The target is the HTH araC/xylS-type domain-containing protein from Sphingomonas sp. T1, possibly one domain of a longer protein. Its family is known for helix-turn-helix domains that bind DNA. The structures and outcomes here are all a prediction model's reading of the interface; nothing has been measured in a laboratory.

Target sequence: MKPLGYRGLMPLYAAIAGFALYLGIAGWRYLALPFPALDTLEHPEVRSPAVRNWQAQGEEWATRIRDNGWYRDDALTLRRLASLLATNETYVSRALNEGLGVGFSDFVNGLRCEDVAAALAADDSRPVLAIALDAGFSSKASFNRAFQRRYGRSPSAYRASRKR

The site is mostly helical. One stretch runs from E59 through A62, T63 and R66 to D67, and another from F107 through L111 and E114 to A118. Between them lies a turn around L100 to G103, and R149, R150 and Y151 form a further edge. Greasy patches thus sit among both acids and arginines.

The binder is an antibody Fv, with heavy chain HC and light chain LC, each numbered sequentially from its first residue.

Starting design: VH: QVQLVQSGAELKKPGASVKLSCKASGYKFVKYGRSWVKQATGQGLEWIGEIEPRYDLTYYNEKFKGRATLTADKSTSTAYMELRSLRSEDSAVYFCARSFLFFGPHIWGTGTTVTVSS VL: DIQMTQSPSSLSASVGDRVTITCKASDHIDYYVAWYQQKPGQAPRLLISGASILRTGVPSRFSGSGTGKDYTLTISSLQPEDFATYYCQQIPQAPRTFGGGTKVEIK

Folding the sequences together gives this model.
Amino acid sequence: MKPLGYRGLMPLYAAIAGFALYLGIAGWRYLALPFPALDTLEHPEVRSPAVRNWQAQGEEWATRIRDNGWYRDDALTLRRLASLLATNETYVSRALNEGLGVGFSDFVNGLRCEDVAAALAADDSRPVLAIALDAGFSSKASFNRAFQRRYGRSPSAYRASRKR
Amino acid sequence: QVQLVQSGAELKKPGASVKLSCKASGYKFVKYGRSWVKQATGQGLEWIGEIEPRYDLTYYNEKFKGRATLTADKSTSTAYMELRSLRSEDSAVYFCARSFLFFGPHIWGTGTTVTVSS
Amino acid sequence: DIQMTQSPSSLSASVGDRVTITCKASDHIDYYVAWYQQKPGQAPRLLISGASILRTGVPSRFSGSGTGKDYTLTISSLQPEDFATYYCQQIPQAPRTFGGGTKVEIK
Repeated sequence: MKPLGYRGLMPLYAAIAGFALYLGIAGWRYLALPFPALDTLEHPEVRSPAVRNWQAQGEEWATRIRDNGWYRDDALTLRRLASLLATNETYVSRALNEGLGVGFSDFVNGLRCEDVAAALAADDSRPVLAIALDAGFSSKASFNRAFQRRYGRSPSAYRASRKR
Repeated sequence: QVQLVQSGAELKKPGASVKLSCKASGYKFVKYGRSWVKQATGQGLEWIGEIEPRYDLTYYNEKFKGRATLTADKSTSTAYMELRSLRSEDSAVYFCARSFLFFGPHIWGTGTTVTVSS
Repeated sequence: DIQMTQSPSSLSASVGDRVTITCKASDHIDYYVAWYQQKPGQAPRLLISGASILRTGVPSRFSGSGTGKDYTLTISSLQPEDFATYYCQQIPQAPRTFGGGTKVEIK
């Protein structure tokens, strides 16, 4: 049988967090982290000012994501991002959507587009697709759509407008 | 406390240029973009352009392309907008505002009044 | 360029009224709309981002909705401090165009 049903049970928790706090109960009680469900959102009201300030949380996490370059990983997922931020997918999604008004894919692609635009402005001689792949785009179609949407023109037109 | 302090009022003649400043404090300057917005007296808001100071990336409203230049000085945490070949219709209040990717401008300067008269 | 057609251009209302202001985009903008309040002599104040996200410190009587091309700002019960001009802005594409504004006046 699994090692100890409940006791060591919450080994998930111990394994995940190495939580010192885990030691007493397998502290996976209700706090098996509220990230799985929307229901976690309606009760943190006691801590509302801190938790409900999704604008500040979103700005902080967005800045960390940009500064660490995590968006350059073409396989980046919301789950992986939550792990990198030491939190859960629900909170990251709320910080982006409710705090910043932007979806995960649009946010990540926006940062990738910034990288491409910077390279084009610096007269990088590599093929545009190579620059886009290095920025974290996984397909030409998704890159072209994101770049056109953000800058209102093709990558080559953007480079021409920055000539010199 | 985050603040954007804009330069003082300017009185100019047609054909002249003006360079407006927007000094940021209370946050890391390069982490956020700067948008510039025009409002003529009694009129609505008109987006001029934006600069992302990390890479000096700029993009402009085509109406102002060729006449407006956005720059940033990271060492002084100051963004600049230069508007050349001034016309009477350029008389307006010019705002700067902090932006980041898909965030609309959320922290605004107090505006700089530019008056162009012959 | 995406045009934002805002209506009405002005309206008169009494304290306690429900006020609705609309913006119609000339192209699909995927809910990335911001709403601003501006009082005379002041800079604009961001009320709503992402079409429906109420910014910190903005009273809950303000709400936003919409998708595609059609977006709405609603004030559920107008207060004396709400008499101002309101603007929408599309964010996704440069130039990041504003609507023409809606002046809300006391009746």

This is the first current lead. Its HC loops are modelled across the two helical stretches, and its LC loops reach the turn and the arginine edge.

How would HC L101I/F102N, two neighbouring mutations in CDR-H3, change the interaction with the target? It would be expected to weaken it, so the lead stays. HC L101 packs against target F107 and L111, and I101 keeps both while adding R66 and G110. HC F102 rests on target V102, D106 and F107; N102 gives these up for R150, which it contacts and hydrogen-bonds. The likely cost is the lost aromatic surface at 102, though the two mutations are not separated.

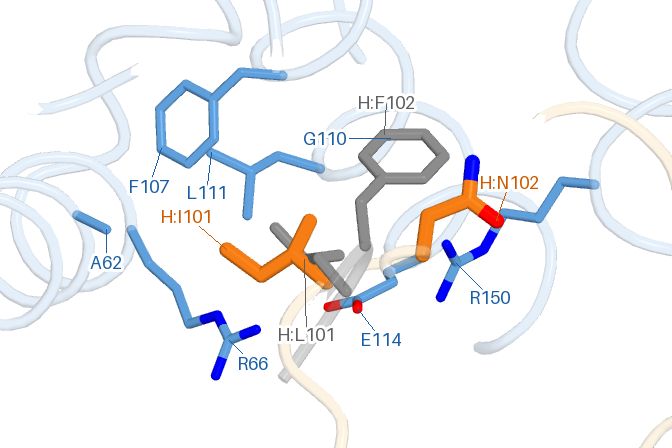
HC L101I/F102N near target R66, F107, L111 and R150, with the old side chains gray, the new ones orange and the target's residues blue. Each close-up shows one of several predicted models, with close polar atoms joined by dashes; the text goes by what most predictions agree on, which may be fewer bonds.

Does HC L57K/LC Q93D compromise recognition of the target? Yes, recognition is predicted to be severely compromised, and the lead is kept. HC L57, in CDR-H2, packs on target E114 and A117, while LC Q93, in CDR-L3, packs on G152. With the mutations, neither residue can be placed reliably, so there are no new contacts to interpret. Charge alone would not foretell this: the lysine starts near an acid and the aspartate near arginines. The contacts leave the size of the drop unexplained.

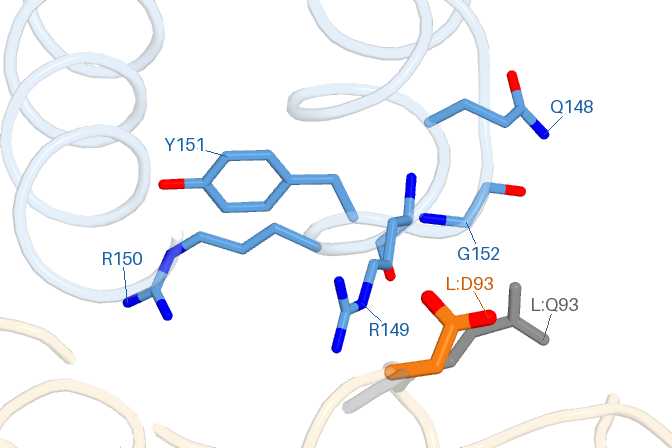
LC Q93D, laid onto the earlier design's pose, near target R149, R150, Y151 and G152.

What verdict would you give HC K31S/F103L for binding the target? Favourable; predicted binding goes up, and this candidate becomes the current lead. In CDR-H1, K31 packs on target T63, pairs with D67 and makes a backbone hydrogen bond to R66. S31 retains only the last of these, but nearby HC K28 takes up the salt bridge with D67. In CDR-H3, L103 still packs on target L100, as F103 did. Since hydrogen bonds from HC Y32, D56 and T58 also disappear, the contacts do not explain the gain.

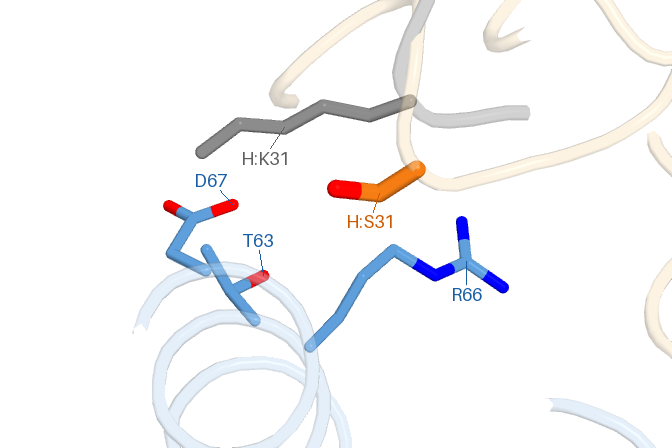
HC K31S near target T63, R66 and D67.

How would HC R54Y/LC A94V change the interaction with the target? It would be expected to strengthen it, and both mutations are carried forward. HC R54, in CDR-H2, lies close to two like charges, target R66 and R72, while hydrogen-bonding to Y71. Y54 drops that bond but packs on R66. LC V94, in CDR-L3, comes only marginally near R153, where A94 has no lasting contact. Relief from the crowding of positive charge may help, but the pair cannot be split.

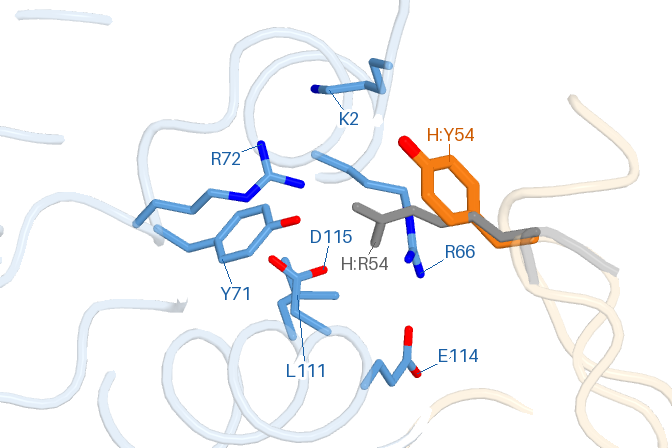
HC R54Y near target R66, Y71 and R72.

Does HC L103H/LC Y32D compromise recognition of the target? Yes, recognition is predicted to be severely compromised, and the lead stands. HC H103 still packs on target L100 and adds a hydrogen bond to its backbone. LC Y32, in CDR-L1, has more to lose: it packs on D106, hydrogen-bonds to it and also bonds to the backbone of G103. D32 holds none of this. An acid placed near target D106 would probably be repelled, which makes Y32D the likelier culprit, though not a proven one.

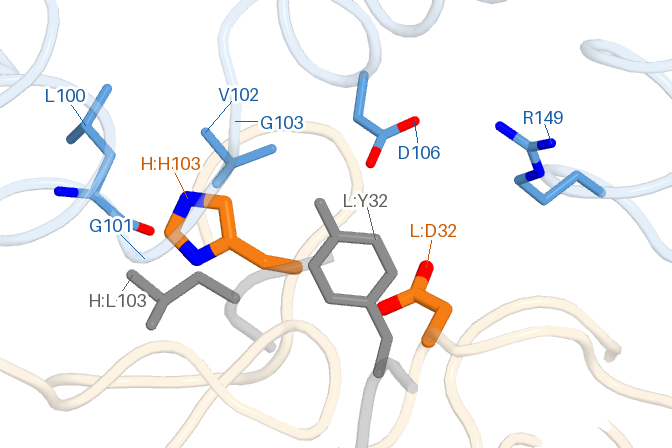
LC Y32D and HC L103H near target L100, G103 and D106.

What verdict would you give HC Y54T/LC P92W for binding the target? Unfavourable; predicted binding goes down, and the lead is unchanged. HC Y54 packs on target R66, whereas T54 has no stable contact. In CDR-L3, LC P92 only grazes the stretch from R149 to G152, and W92 packs properly on R149. So one side gains surface while the other loses it. The small threonine may simply be too short to cover R66, but the tryptophan could also be at fault.

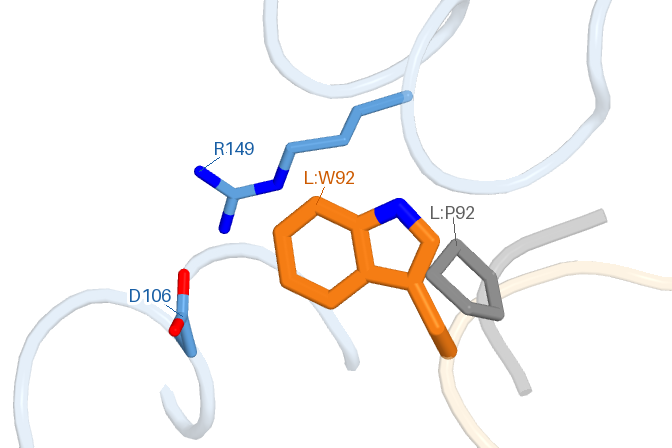
LC P92W near target D106 and R149.

How would HC F102Y/LC Y32F change the interaction with the target? It likely wouldn't change it, by prediction, and the lead remains. HC Y102 keeps the packing of F102 on target V102, D106 and R150, losing only R149. LC F32 gives up Y32's hydrogen bonds to D106 and to the backbone of G103, yet still packs on D106 and now R149. Both positions keep an aromatic ring, which probably preserves most of the surface. Neighbouring LC Y31 also picks up a hydrogen bond to D106.

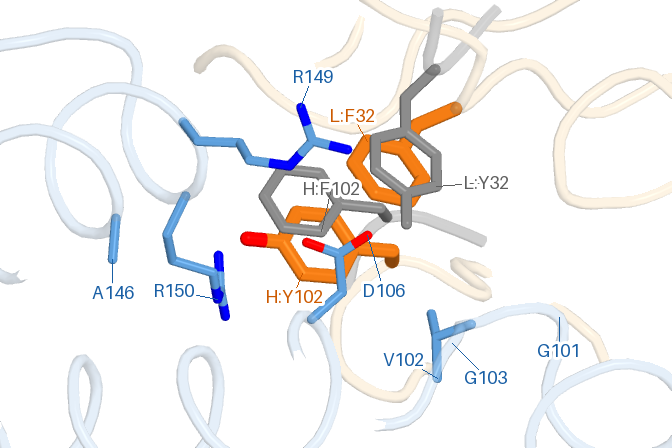
HC F102Y and LC Y32F near target V102, G103, D106 and R149.

Does HC F100L/LC P92L compromise recognition of the target? No, recognition is predicted to improve, and this candidate becomes the current lead. HC F100, in CDR-H3, packs on target L100 and F107; the smaller L100 of the binder turns up against target E59 instead. LC L92 packs on R149, which P92 merely brushes. Elsewhere HC Y32 gains a hydrogen bond to E59, while HC Y59 loses its contacts with Y158. The added leucine surface on R149 may contribute, but neither mutation can claim the gain alone.

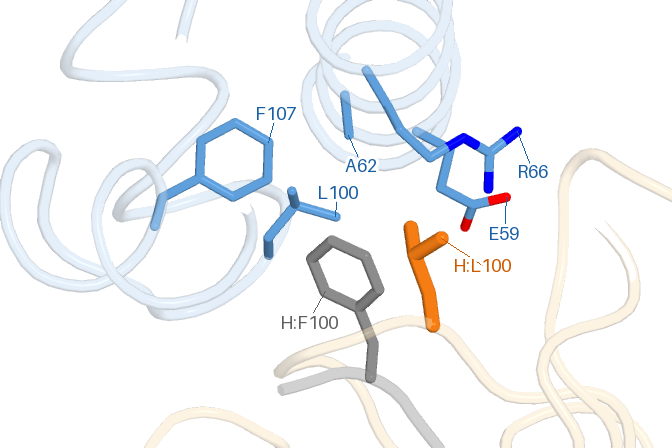
HC F100L near target E59, L100 and F107.

What verdict would you give LC D30Y/T56L for binding the target? Neutral; predicted binding is flat, and the lead stays. In CDR-L1, D30 forms a salt bridge with target R149, and Y30 replaces it with packing on the same residue. In CDR-L2, T56 bonds to Q55 through both its backbone and its side chain; L56 keeps the backbone bond only. An aromatic ring can lie against an arginine, so one kind of contact may roughly stand in for the other.

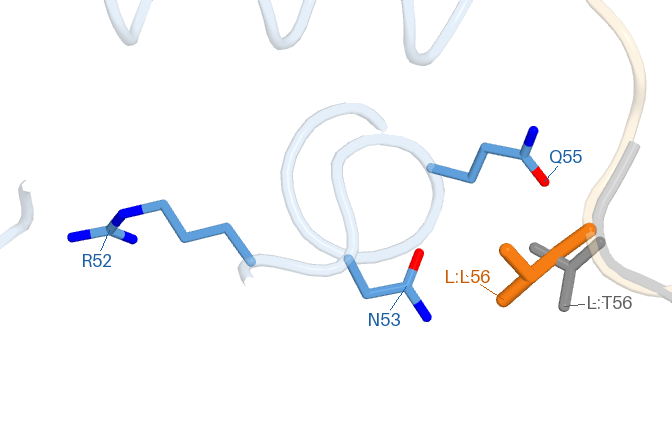
LC T56L near target R52, N53 and Q55.

How would HC L57T/LC D30E/LC G50F change the interaction with the target? It would be expected to weaken it, so none of the three is kept. HC L57 packs on target E114, A117 and A118, but T57 reaches only A117. LC E30 preserves the salt bridge with R149 and packs on it too, and LC F50, in CDR-L2, packs on G101, which G50 hardly meets. The shorter, more polar threonine is the plausible weak point, since the LC contacts grow, but the test does not isolate it.

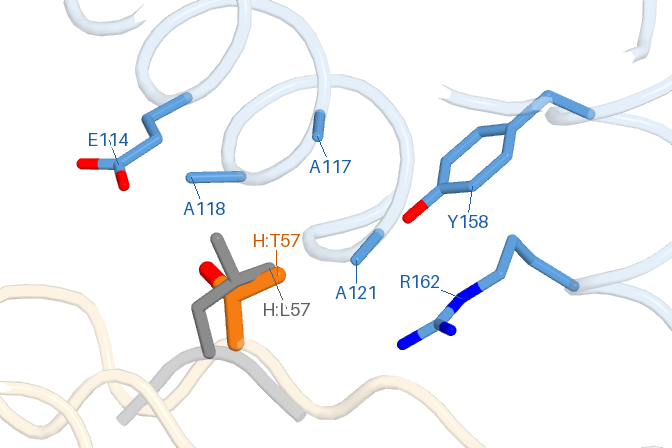
HC L57T near target E114, A117 and A118.

Does HC L57F/Y59V compromise recognition of the target? No, recognition is predicted to be unaffected, and the lead stands. HC F57 packs on target A117, A118 and A121, exchanging E114 for a deeper run of alanines. HC Y59, also in CDR-H2, packs on Y151 and hydrogen-bonds to it, while V59 makes only passing contact there. A large greasy side chain at 57 suits the alanines, and this may offset what is lost at 59.

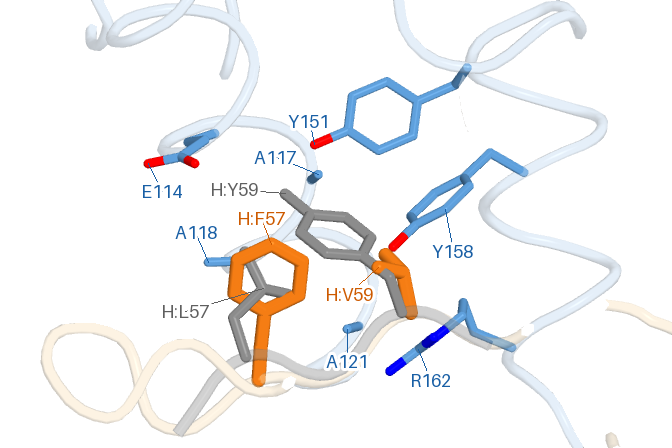
HC L57F/Y59V near target A117, A118, A121 and Y151.

What verdict would you give HC Y54R/LC Y32L for binding the target? Neutral; predicted binding is flat, and the lead is retained. HC R54 again sits near the like charges of target R66 and R72, but it packs on R66, hydrogen-bonds to Y71 and forms a salt bridge with E114. LC L32 keeps contact with V102 and loses both the packing and the hydrogen bond to D106. The new salt bridge may balance the repulsion and the losses at LC 32.

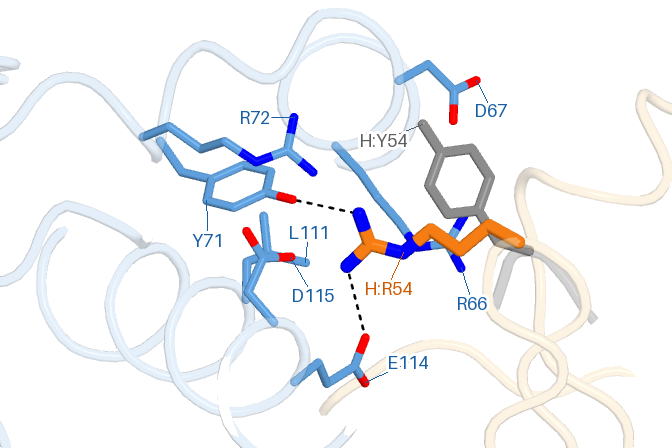
HC Y54R near target R66, Y71, R72 and E114.

How would HC E52L/LC I53Y/LC I91T change the interaction with the target? It would be expected to strengthen it, and all three mutations enter the current lead. HC E52, in CDR-H2, faces a like charge in target E114; L52 packs on that residue instead. LC Y53, in CDR-L2, widens I53's contact with E98 to include N97 and G101. LC T91, in CDR-L3, makes a backbone hydrogen bond to R150. Removing an acid from beside E114 is a sensible partial reason, but the shares are unknown.

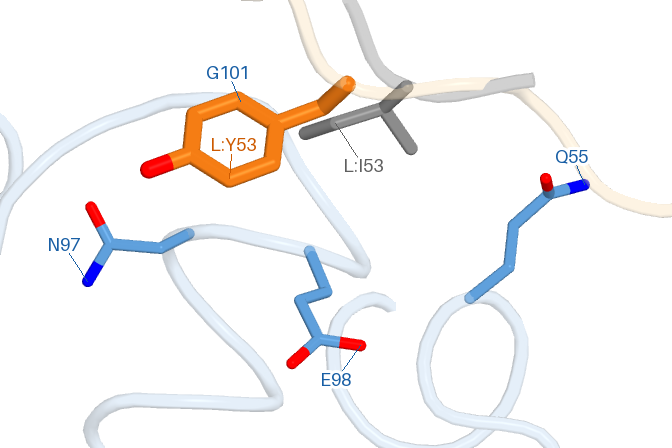
LC I53Y near target N97, E98 and G101.

Does HC L52K/HC Y54F/LC R96E compromise recognition of the target? No, recognition is predicted to be unaffected, and the lead stays. HC K52 packs on target E114 and forms a salt bridge with it, but also sits near R66 and R150. HC F54 packs on R66, which Y54 now only skims. LC E96, in CDR-L3, turns R96's like-charge approach to R150 into a salt bridge. These look like improvements, and the contacts do not show why they bring no gain.

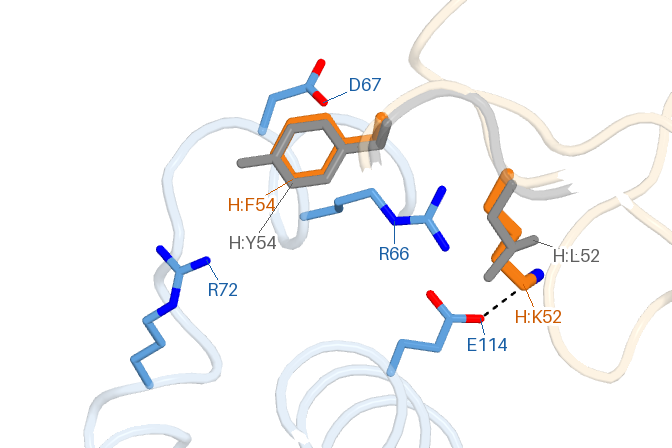
HC L52K/Y54F near target R66, R72 and E114.

What verdict would you give LC T91H/V94A for binding the target? Unfavourable; predicted binding goes down, and the lead is kept. LC T91 has its backbone hydrogen bond to target R150, while H91 has only a faint touch on G101. LC V94 packs on Y151 and pairs backbone to backbone with R150; A94 preserves the pairing but not the packing. Less surface at 94 and a lost bond at 91 both fit the decline, and nothing separates them.

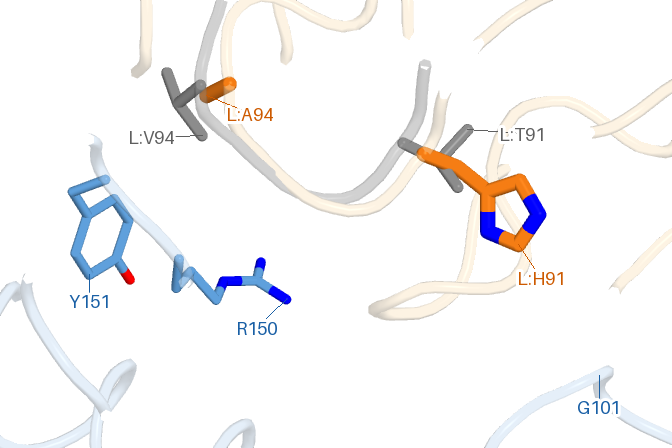
LC V94A/T91H near target G101, R150 and Y151.

How would HC K28T/H106D change the interaction with the target? It likely wouldn't change it, by prediction, and the lead remains. HC K28, in CDR-H1, packs on target T63 and D67 and forms a salt bridge with D67; T28 comes only loosely near E59. HC H106, in CDR-H3, has slight contact with E59, and D106 of the binder has none that lasts. HC S31 gains a hydrogen bond to T63, which may soften the loss. The salt bridge, at least here, seems dispensable.

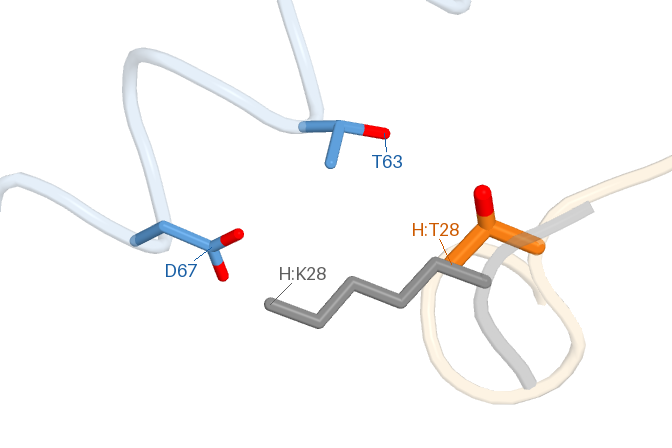
HC K28T near target T63 and D67.

The overall best is therefore the lead formed by HC E52L/LC I53Y/LC I91T on top of the earlier gains. It is predicted to be far better than the starting design.

Best design: VH: QVQLVQSGAELKKPGASVKLSCKASGYKFVSYGRSWVKQATGQGLEWIGEILPYYDLTYYNEKFKGRATLTADKSTSTAYMELRSLRSEDSAVYFCARSLLFLGPHIWGTGTTVTVSS VL: DIQMTQSPSSLSASVGDRVTITCKASDHIDYYVAWYQQKPGQAPRLLISGASYLRTGVPSRFSGSGTGKDYTLTISSLQPEDFATYYCQQTLQVPRTFGGGTKVEIK

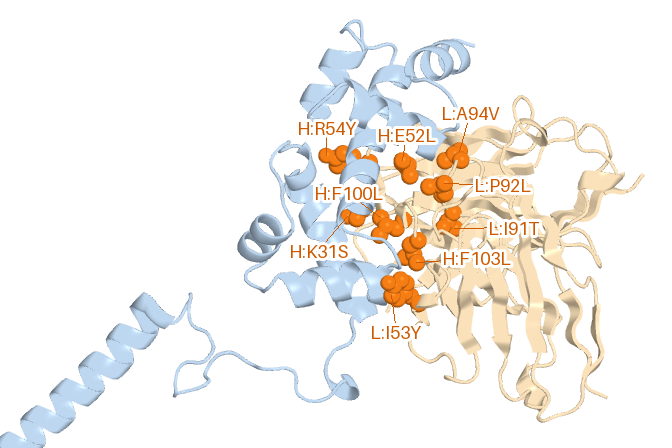
The whole final complex, with the target pale blue, the binder pale orange and the side chains that differ from the start shown as orange spheres.

What does this target want from a binder? Over its central helix, the predictions favor a sizeable greasy side chain at HC 57: leucine and phenylalanine hold up, while the candidates with threonine or lysine fall. At HC 52, leucine or lysine beside target E114 looks preferable to glutamate. HC 54 accepts tyrosine, phenylalanine or arginine near R66; threonine appears only in a weaker pair.

In CDR-H3, leucines at 100, 101 and 103 pack the greasy patches in the best design, and an aromatic at 102 looks safer than asparagine. HC 28 seems free to lose its charge.

On the LC side, position 32 tolerates tyrosine, phenylalanine or leucine near target V102 and D106, but an acid there is best avoided. Tyrosine at 53 and leucine at 92 belong to favoured combinations, and threonine at 91 with valine at 94 is preferred to histidine with alanine. Glutamine at 93 is safer than aspartate, despite the arginines nearby. Most of these mutations were tested together, so each preference is a predicted tendency rather than an isolated effect. The broad lesson is to cover the helices with greasy surface, keep acids away from target E114 and D106, and not expect every added salt bridge to help.